Researcher: The target is a Flavin reductase like domain-containing protein from Pseudomonadota; the sequence may be one domain of it. The binder is a nanobody. Both chains are numbered sequentially as shown.

Target: MSRELRNALSCFATGVTVITARHDDQDFGLTCSSFNSVSLDPAIVLWSINRTSTSKSPILESGGYTVSVLAVEHSELAMKFCRDSHDERFNGVAIERAPSGRAIIEGAVAWFDCDLNGVIAAGDHDILLGKVTEFSSQQDSAGLVFERSRFGRVGEVA
Starting nanobody: QVQLQESGGGLVQAGGSLRLSCVASGRTSSLVSFVWFRQAPGKERKFVAAISNGGTTYAESVKGRFTISRDNAKNTVHLQMNSLKPEDTAVYYCHSFDLSTVKSYWGKGTQVTVSS

The two are predicted to dock like this:
């Protein structure tokens, strides 16, 4: 059953990202918990997007995207980028600009500017492979965690 | 190593059709994604269509008009372009990703010009 599978998958704690793109001078963004690294050399990352997502077309058509790894303070922003209409997602959101011109969420723990490098259909999602062209990270920022459908933070195990 | 070679571009009137081909040669067994991109003069390179073992994906602007297909026996990917519009004028690039080496490959492009 799809609900039981989703519940089981949610036991795997993830970081939380906002994926942004810029198309026709308009910003697009969506919250994503499927971000992962693939390779350091060459620098490749992946994430997956629902094939019916209305964010997919602008991301694909722009040929690239930027990944903002969210900080613990961004839990409300993470909900905004999965609930609000596209026209409203950036309202009241502080952003910086990546070298590509795409939005970076201000205060992100890290960000990655990416060129689209592959599109692989996989069931109800497309896997998007990206080549990292620029990146940055913050030394002392705590990342937002998502586990069992709840936001949290990393605690150390002593 | 992998080389990609596009062909089939040309000049066509609006409403017409063209069929592009991208032939992959070299070590091709681990190529997992083929993507057509296009770039109009002075514009950014934009996604057109992709094909992988799991299926196909299209940009909204070409859906219903373009069809991507793959002939695995010939290591060739095709883009059938119907109902062409002047806005489809661009250089079309074939791109592929090799999962085993984590490398991507680009063809040199083929020009498509759609006159009104």
């Amino acid at each position: 059953m799809s609900r039981e599978l989703r519940n089981a998958l949610s036991c795997f704690a993830t970081g939380v990202t906002v994926i942004t793109a810029r198309h026709d001078d308009q910003d697009f963004g969506l919250t994503c918990s499927s971000f992962n690294s693939v390779s350091l050399d060459p620098a490749i990352v992946l994430w997956s997007i629902n094939r019916t997502s209305t964010s997919k077309s602008p991301i694909l058509e722009s040929g690239g995207y930027t990944v903002s790894v969210l900080a613990v303070e961004h839990s409300e922003l993470a909900m905004k980028f999965c609930r609000d209409s596209h026209d409203e997602r950036f309202n009241g959101v502080a952003i910086e600009r990546a070298p590509s011109g795409r939005a970076i969420i201000e205060g992100a723990v890290a960000w990655f500017d990416c060129d689209l490098n592959g599109v692989i259909a996989a069931g109800d999602h497309d896997i998007l492979l990206g080549k990292v062209t620029e990146f940055s990270s913050q030394q002392d920022s705590a990342g937002l965690v998502f586990e069992r459908s709840r936001f949290g933070r990393v605690g150390e195990v002593a | 190593q992998v080389q990609l070679q596009e062909s089939g571009g040309g000049l066509v009137q609006a409403g017409g059709s063209l069929r592009l081909s991208c032939v992959a040669s070299g070590r091709t067994s681990s190529l997992v994604s083929f993507v057509w991109f296009r770039q109009a003069p002075g514009k950014e390179r934009k996604f057109v269509a992709a094909i992988s073992n799991g299926g196909t994906t299209y940009a909204e602007s070409v859906k219903g008009r373009f069809t991507i297909s793959r002939d695995n026996a010939k290591n060739t990917v095709h883009l059938q372009m119907n109902s062409l519009k002047p806005e489809d004028t661009a250089v079309y690039y074939c791109h592929s990703f090799d999962l085993s080496t984590v490398k991507s490959y680009w063809g040199k492009g083929t020009q498509v010009t759609v006159s009104s």

Modeller: Nothing here was measured in a lab: the structures are computed, and each effect is called from how a structure prediction model scores the interface.

Researcher: What does S33→N/G54→L do, one substitution in CDR1 and one in CDR2?

Modeller: The double mutant is predicted to be deleterious, so the start remains the running best. S33's side chain hydrogen-bonds to the backbone of the target's V119, while G54 only grazes the target's A121. Neither new side chain is placed reliably. Both are larger than what they replace, so crowding is a plausible cause, but the pair can't be separated.

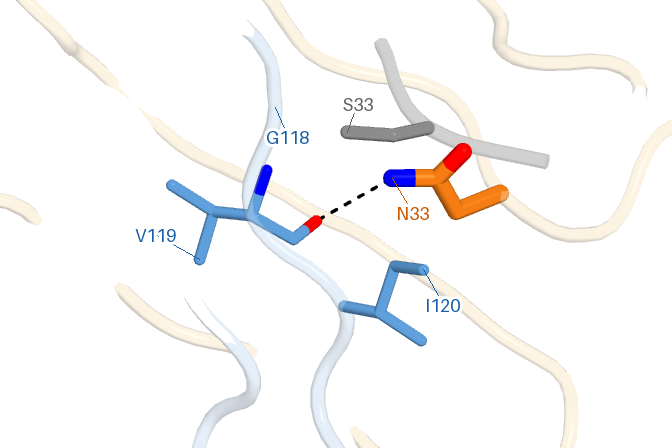
S33→N near the target's G118, V119 and I120, with the old side chain gray, the new one orange and the target's residues blue. Throughout, dashed lines are the polar contacts of just the one model drawn; the text follows the consensus of the predictions, so the two can differ.

Researcher: And S104→H, in CDR3?

Modeller: This mutant is less likely to bind, by the model, and is dropped. S104 hydrogen-bonds to the target's N117, whereas H104 has no dependable position. Histidine's ring is much bulkier than serine's side chain, which may be more than this spot accommodates.

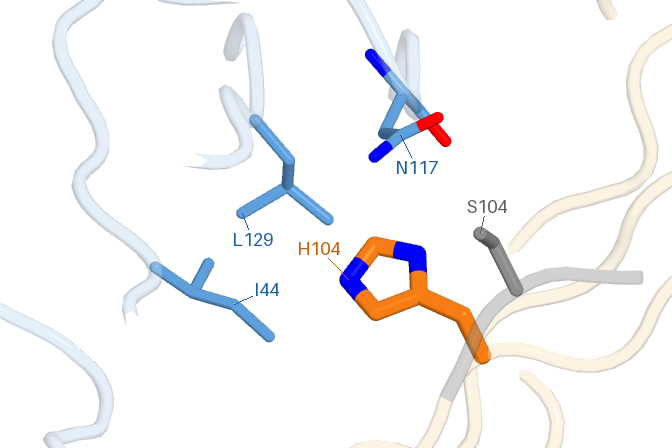
S104→H near the target's I44, N117 and L129.

Researcher: Next, two CDR2 substitutions together: N53→D/T57→V.

Modeller: The modelled interaction gets stronger, and this mutant becomes the running best. T57 hydrogen-bonds to the target's R51 and D126 and rests against V119. V57 gives up both hydrogen bonds and keeps the V119 contact, perhaps because a nonpolar side chain suits that nonpolar neighbor. Position 53 has no steady target contact before or after, and H95 loses a hydrogen bond to the backbone of the target's N117. Since the two came together, neither earns sole credit.

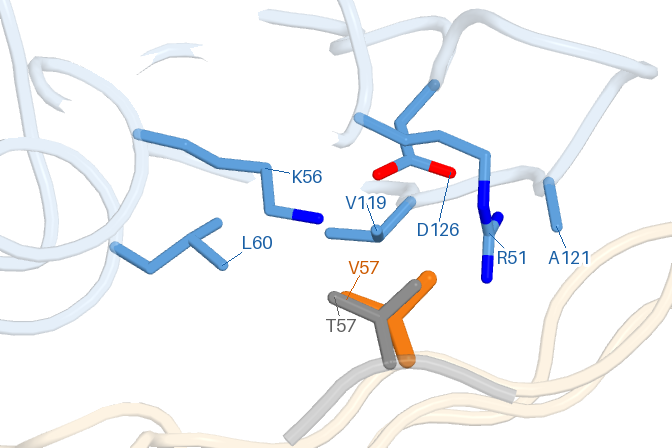
T57→V near the target's R51, K56, L60, V119, A121 and D126.

Researcher: Back to CDR1: S33→P?

Modeller: It is predicted to bind more weakly than the running best, which stays. P33 lies against the target's V119 and I120, but the hydrogen bond to V119's backbone is gone; proline's side chain has no polar group to make one. Nearby, S52 loses its contact with I120 and its hydrogen bond to A121's backbone. H95 regains its bond to N117's backbone, without rescuing the prediction.

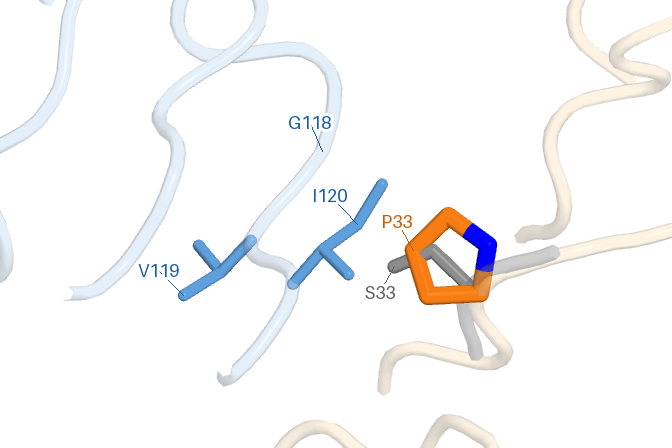
S33→P near the target's G118, V119 and I120.

Researcher: What about S104→G?

Modeller: Predicted to be beneficial, this substitution is carried forward into a new running best. The hydrogen bond from S104 to the target's N117 disappears, and G104 just brushes that residue. The bond seems dispensable in the model. Together with the poor result for histidine, this suggests that a minimal side chain suits position 104.

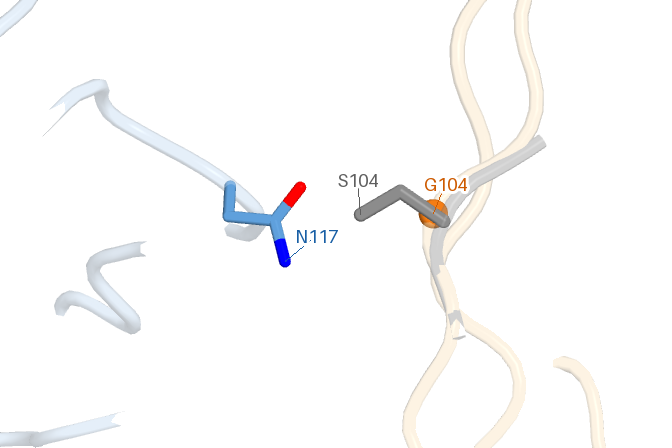
S104→G near the target's N117.

Researcher: Now V35→Y/V102→Y, in CDR1 and CDR3.

Modeller: The modelled interaction gets much weaker, and the running best is kept. V35 sits against the target's V119, and V102 against P42 and I44. Neither tyrosine is placed with confidence. Tyrosine is larger than valine and carries a polar hydroxyl, so it may fit these compact nonpolar contacts poorly. Which of the two does the harm is unknown.

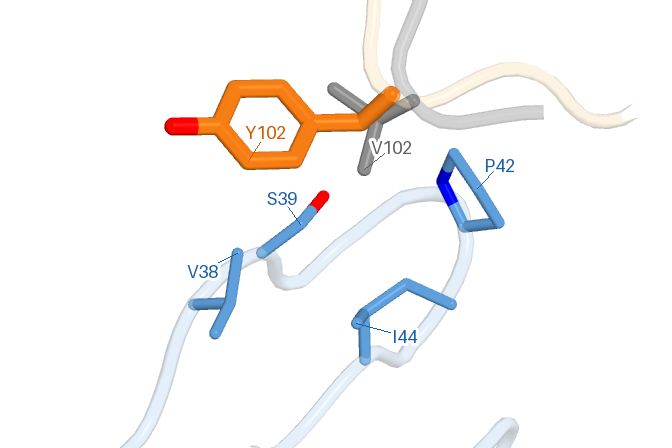
V102→Y near the target's V38, S39, P42 and I44.

Researcher: G54→D, on its own?

Modeller: Strongly deleterious, by prediction, so it is not kept. Yet D54 gains contacts: it reaches the target's A121 and hydrogen-bonds to the backbone of G123, while S61 adds a backbone hydrogen bond to the target's E61. Against that, V35 no longer touches V119. Any side chain is bulkier than glycine's, and the added bulk may disturb the fit.

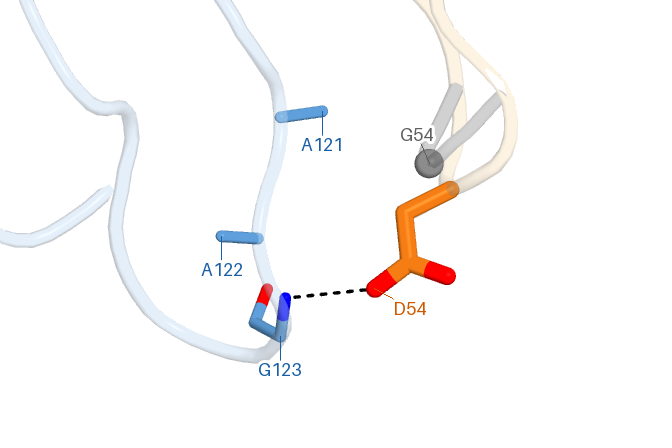
G54→D near the target's A121, A122 and G123.

Researcher: S52→F/G104→T, in CDR2 and CDR3?

Modeller: The double mutant is far less likely to bind, by the model, and the running best stands. S52 touches the target's I120 and hydrogen-bonds through its side chain to A121's backbone; G104 merely skims N117. Both replacements lack a reliable pose. Both are also larger, which may be the trouble, but this test doesn't say which one matters more.

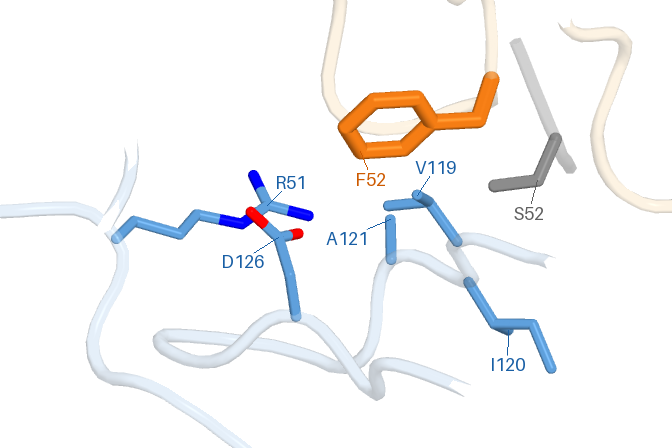
S52→F near the target's R51, V119, I120, A121 and D126.

Researcher: At the end of CDR2, A59→E?

Modeller: It is predicted to bind much more weakly, and is discarded. A59 lies at the edge of the target's E61, with slight contact. E59 can't be positioned confidently, but it puts a second negative charge near E61, so repulsion is a reasonable inference.

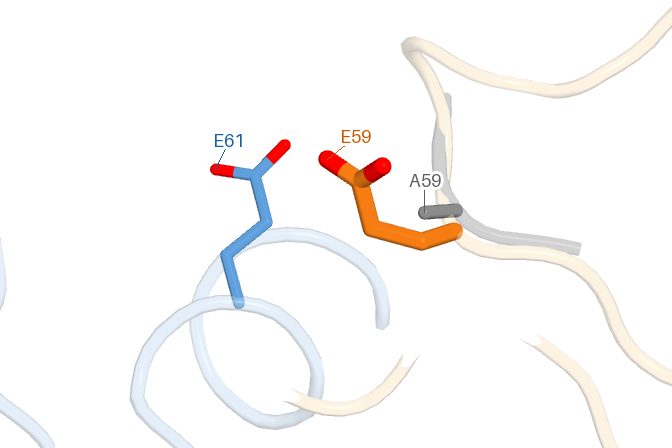
A59→E near the target's E61.

Researcher: S33→N again, this time alone and on the current running best?

Modeller: The prediction falls sharply, so S33 remains. Here N33 is well placed: it keeps the hydrogen bond to the backbone of the target's V119 and adds contact with I120. H95 also gains a bond to N117's backbone, while V35 loses V119. The local contacts therefore don't account for the size of the drop; asparagine's extra bulk may shift the surroundings.

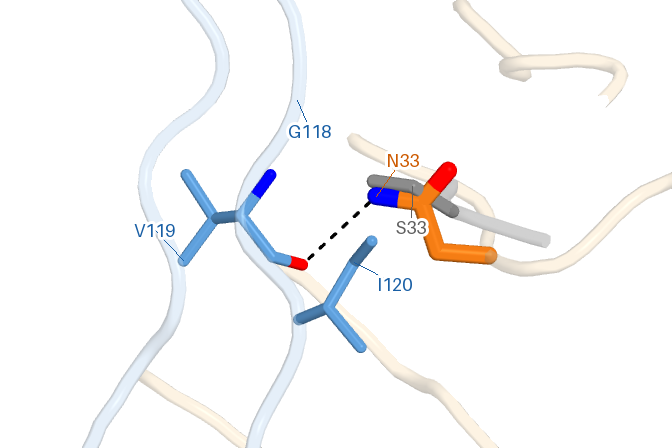
S33→N, tested alone, near the target's G118, V119 and I120.

Researcher: A50→R, in CDR2?

Modeller: This mutant is predicted to be highly deleterious, and the running best is unchanged. A50 is a small side chain resting on the target's V119. R50 has no trustworthy pose. A long, charged side chain probably suits a tight nonpolar contact badly.

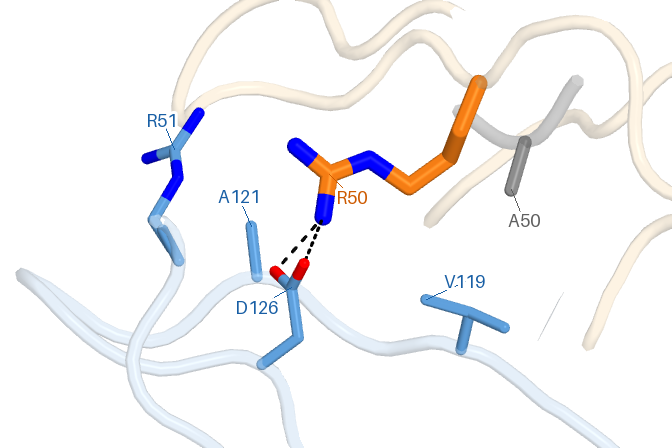
A50→R near the target's R51, V119, A121 and D126.

Researcher: And S52→F without the change at 104?

Modeller: Again the modelled interaction gets much weaker, so serine stays. S52's contact with the target's I120 and its hydrogen bond to A121's backbone have no confident replacement. Phenylalanine is large and can't hydrogen-bond through its side chain. The single substitution is enough to spoil the prediction, though that doesn't clear threonine at 104.

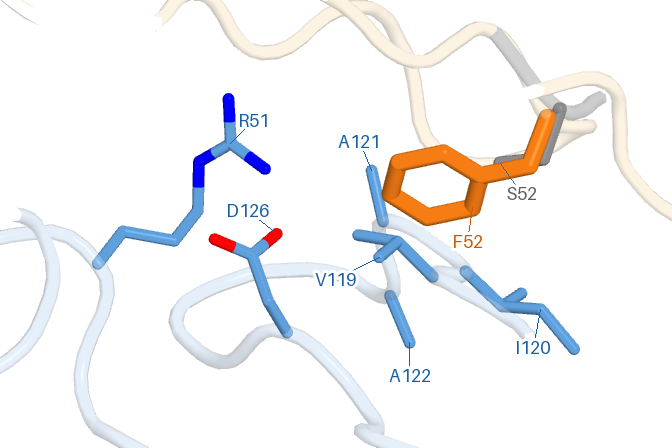
S52→F, laid onto the earlier design's pose, near the target's R51, V119, I120, A121, A122 and D126.

Researcher: G54→E?

Modeller: Far less likely to bind, by the model; glycine is retained. E54 lies against the target's A121 and A122, and S33 picks up I120. Meanwhile V35 loses V119 and F37 loses L116. As with aspartate, new contact at 54 comes with lost nonpolar contact elsewhere, consistent with a side chain here being too bulky.

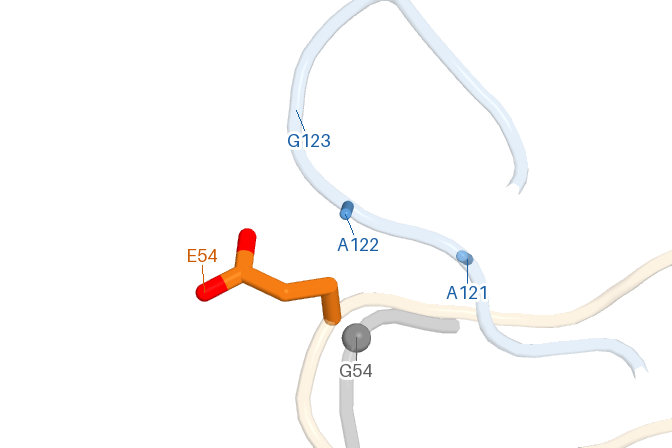
G54→E near the target's A121, A122 and G123.

Researcher: One residue along, G55→K?

Modeller: Predicted to be strongly deleterious, it leaves the running best in place. G55 only skims the target's A121; K55 rests on both A121 and R51. Three nonpolar contacts vanish: V35 and V57 with V119, and F37 with L116. Lysine also brings a positive charge beside the positively charged R51, a likely penalty.

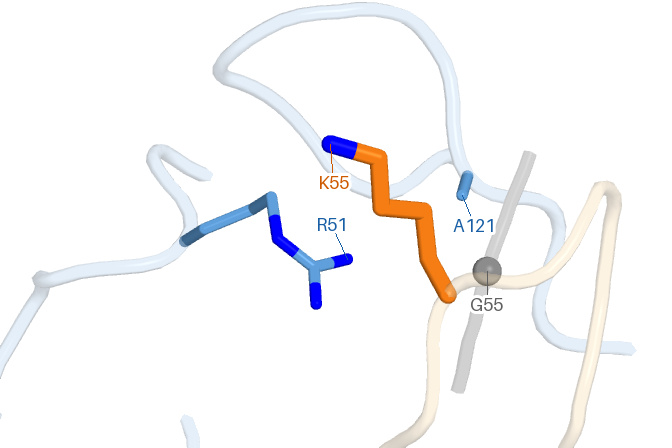
G55→K near the target's R51 and A121.

Researcher: T56→Y?

Modeller: It is predicted to bind more weakly, though the drop is less severe than for the glycine substitutions next door. Threonine is kept. The backbone hydrogen bond from position 56 to the target's R51 survives, as it doesn't depend on the side chain. The contacts leave the loss unexplained.

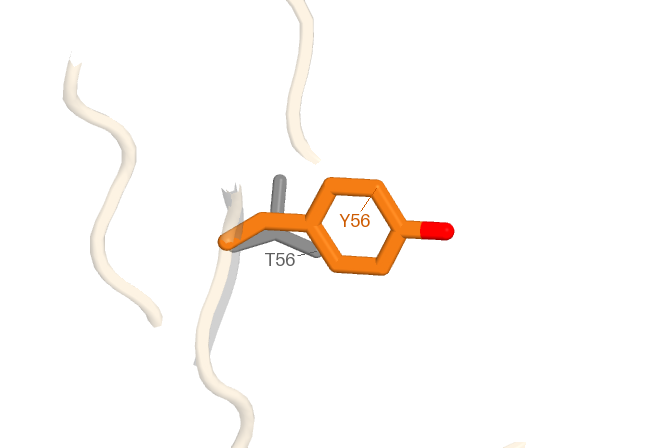
T56→Y, with no target residue close enough to be drawn.

Researcher: S52→N/F97→L, in CDR2 and CDR3?

Modeller: The modelled interaction weakens greatly, and neither substitution is adopted. N52 preserves both of S52's contacts, with the target's I120 and A121's backbone. At 97, phenylalanine rests firmly on L129, but leucine only grazes L129 and N117, perhaps because it lacks the broad aromatic ring. V57 gains A121, while V35 loses V119, E60 its backbone hydrogen bond to E61, and H95 its bond to N117. The contacts cast more suspicion on L97, but don't prove it.

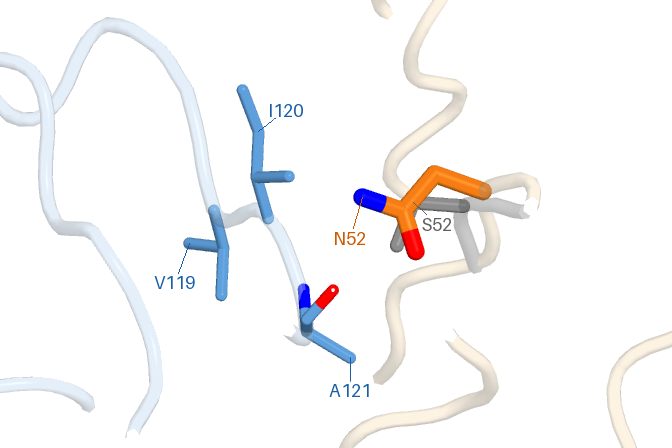
S52→N near the target's V119, I120 and A121.

Researcher: H95→S, in CDR3?

Modeller: This mutant is much less likely to bind, by the model, so H95 stays. Histidine both hydrogen-bonds to the target's N117 and lies against it; S95 makes only marginal contact. V35 loses V119 as well. Serine is polar but smaller, so it may not fill the space or reach as histidine does.

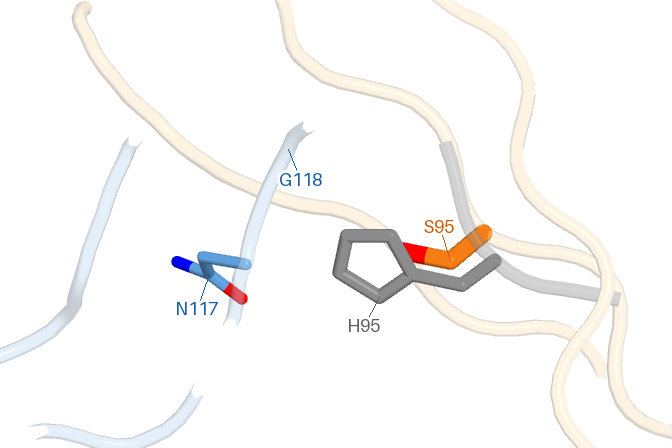
H95→S near the target's N117 and G118.

Researcher: And K103→R, also in CDR3?

Modeller: It is predicted to bind more tightly, and becomes the new running best. K103 has no steady target contact, whereas R103 settles against the target's P42. The positive charge is the same, so the larger arginine side chain making that contact is the likelier reason.

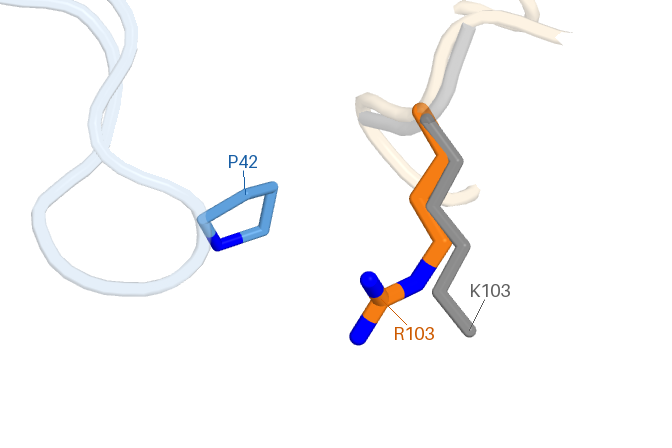
K103→R near the target's P42.

Researcher: Where does that leave the design?

Modeller: This last running best is the overall best. It carries N53→D, T57→V, S104→G and K103→R, and is predicted to bind far more tightly than the start.

Final nanobody: QVQLQESGGGLVQAGGSLRLSCVASGRTSSLVSFVWFRQAPGKERKFVAAISDGGTVYAESVKGRFTISRDNAKNTVHLQMNSLKPEDTAVYYCHSFDLSTVRGYWGKGTQVTVSS

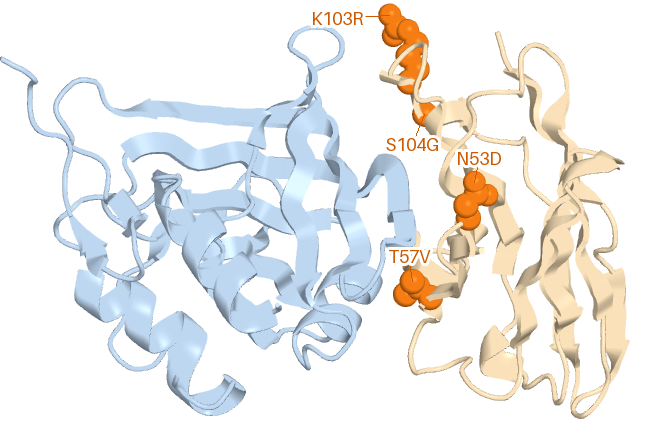
The whole final complex, with the target pale blue, the binder pale orange and the side chains that differ from the start as orange spheres.

Researcher: So what does this target want from a binder?

Modeller: The predictions favor a compact, mostly nonpolar interface around the target's V119. V35, A50 and V57 rest on it, with F37 on L116 and F47 on L60. Keep position 50 small and uncharged; arginine fails there. Valine at 57 looks good, though it arrived with N53→D, and tyrosine at 35 is doubtful because it was only tried alongside another.

Small polar side chains suit 33 and 52. Serine at each hydrogen-bonds to the target's backbone, at V119 and A121. Proline and asparagine do worse at 33, and phenylalanine does at 52; asparagine at 52 remains unresolved.

In CDR3, keep histidine at 95 for N117, and favor phenylalanine at 97 for L129 and valine at 102 for P42 and I44, both with some doubt because their replacements were tested in pairs. Arginine at 103 adds contact with P42, and glycine at 104 is preferred over serine.

Avoid side chains at 54 and probably 55, where only lysine was tried, and avoid negative charge at 59, facing the target's E61. Above all, don't just count new contacts: several mutants gained some and were still predicted to bind much more weakly, often as V35 lost its hold on V119.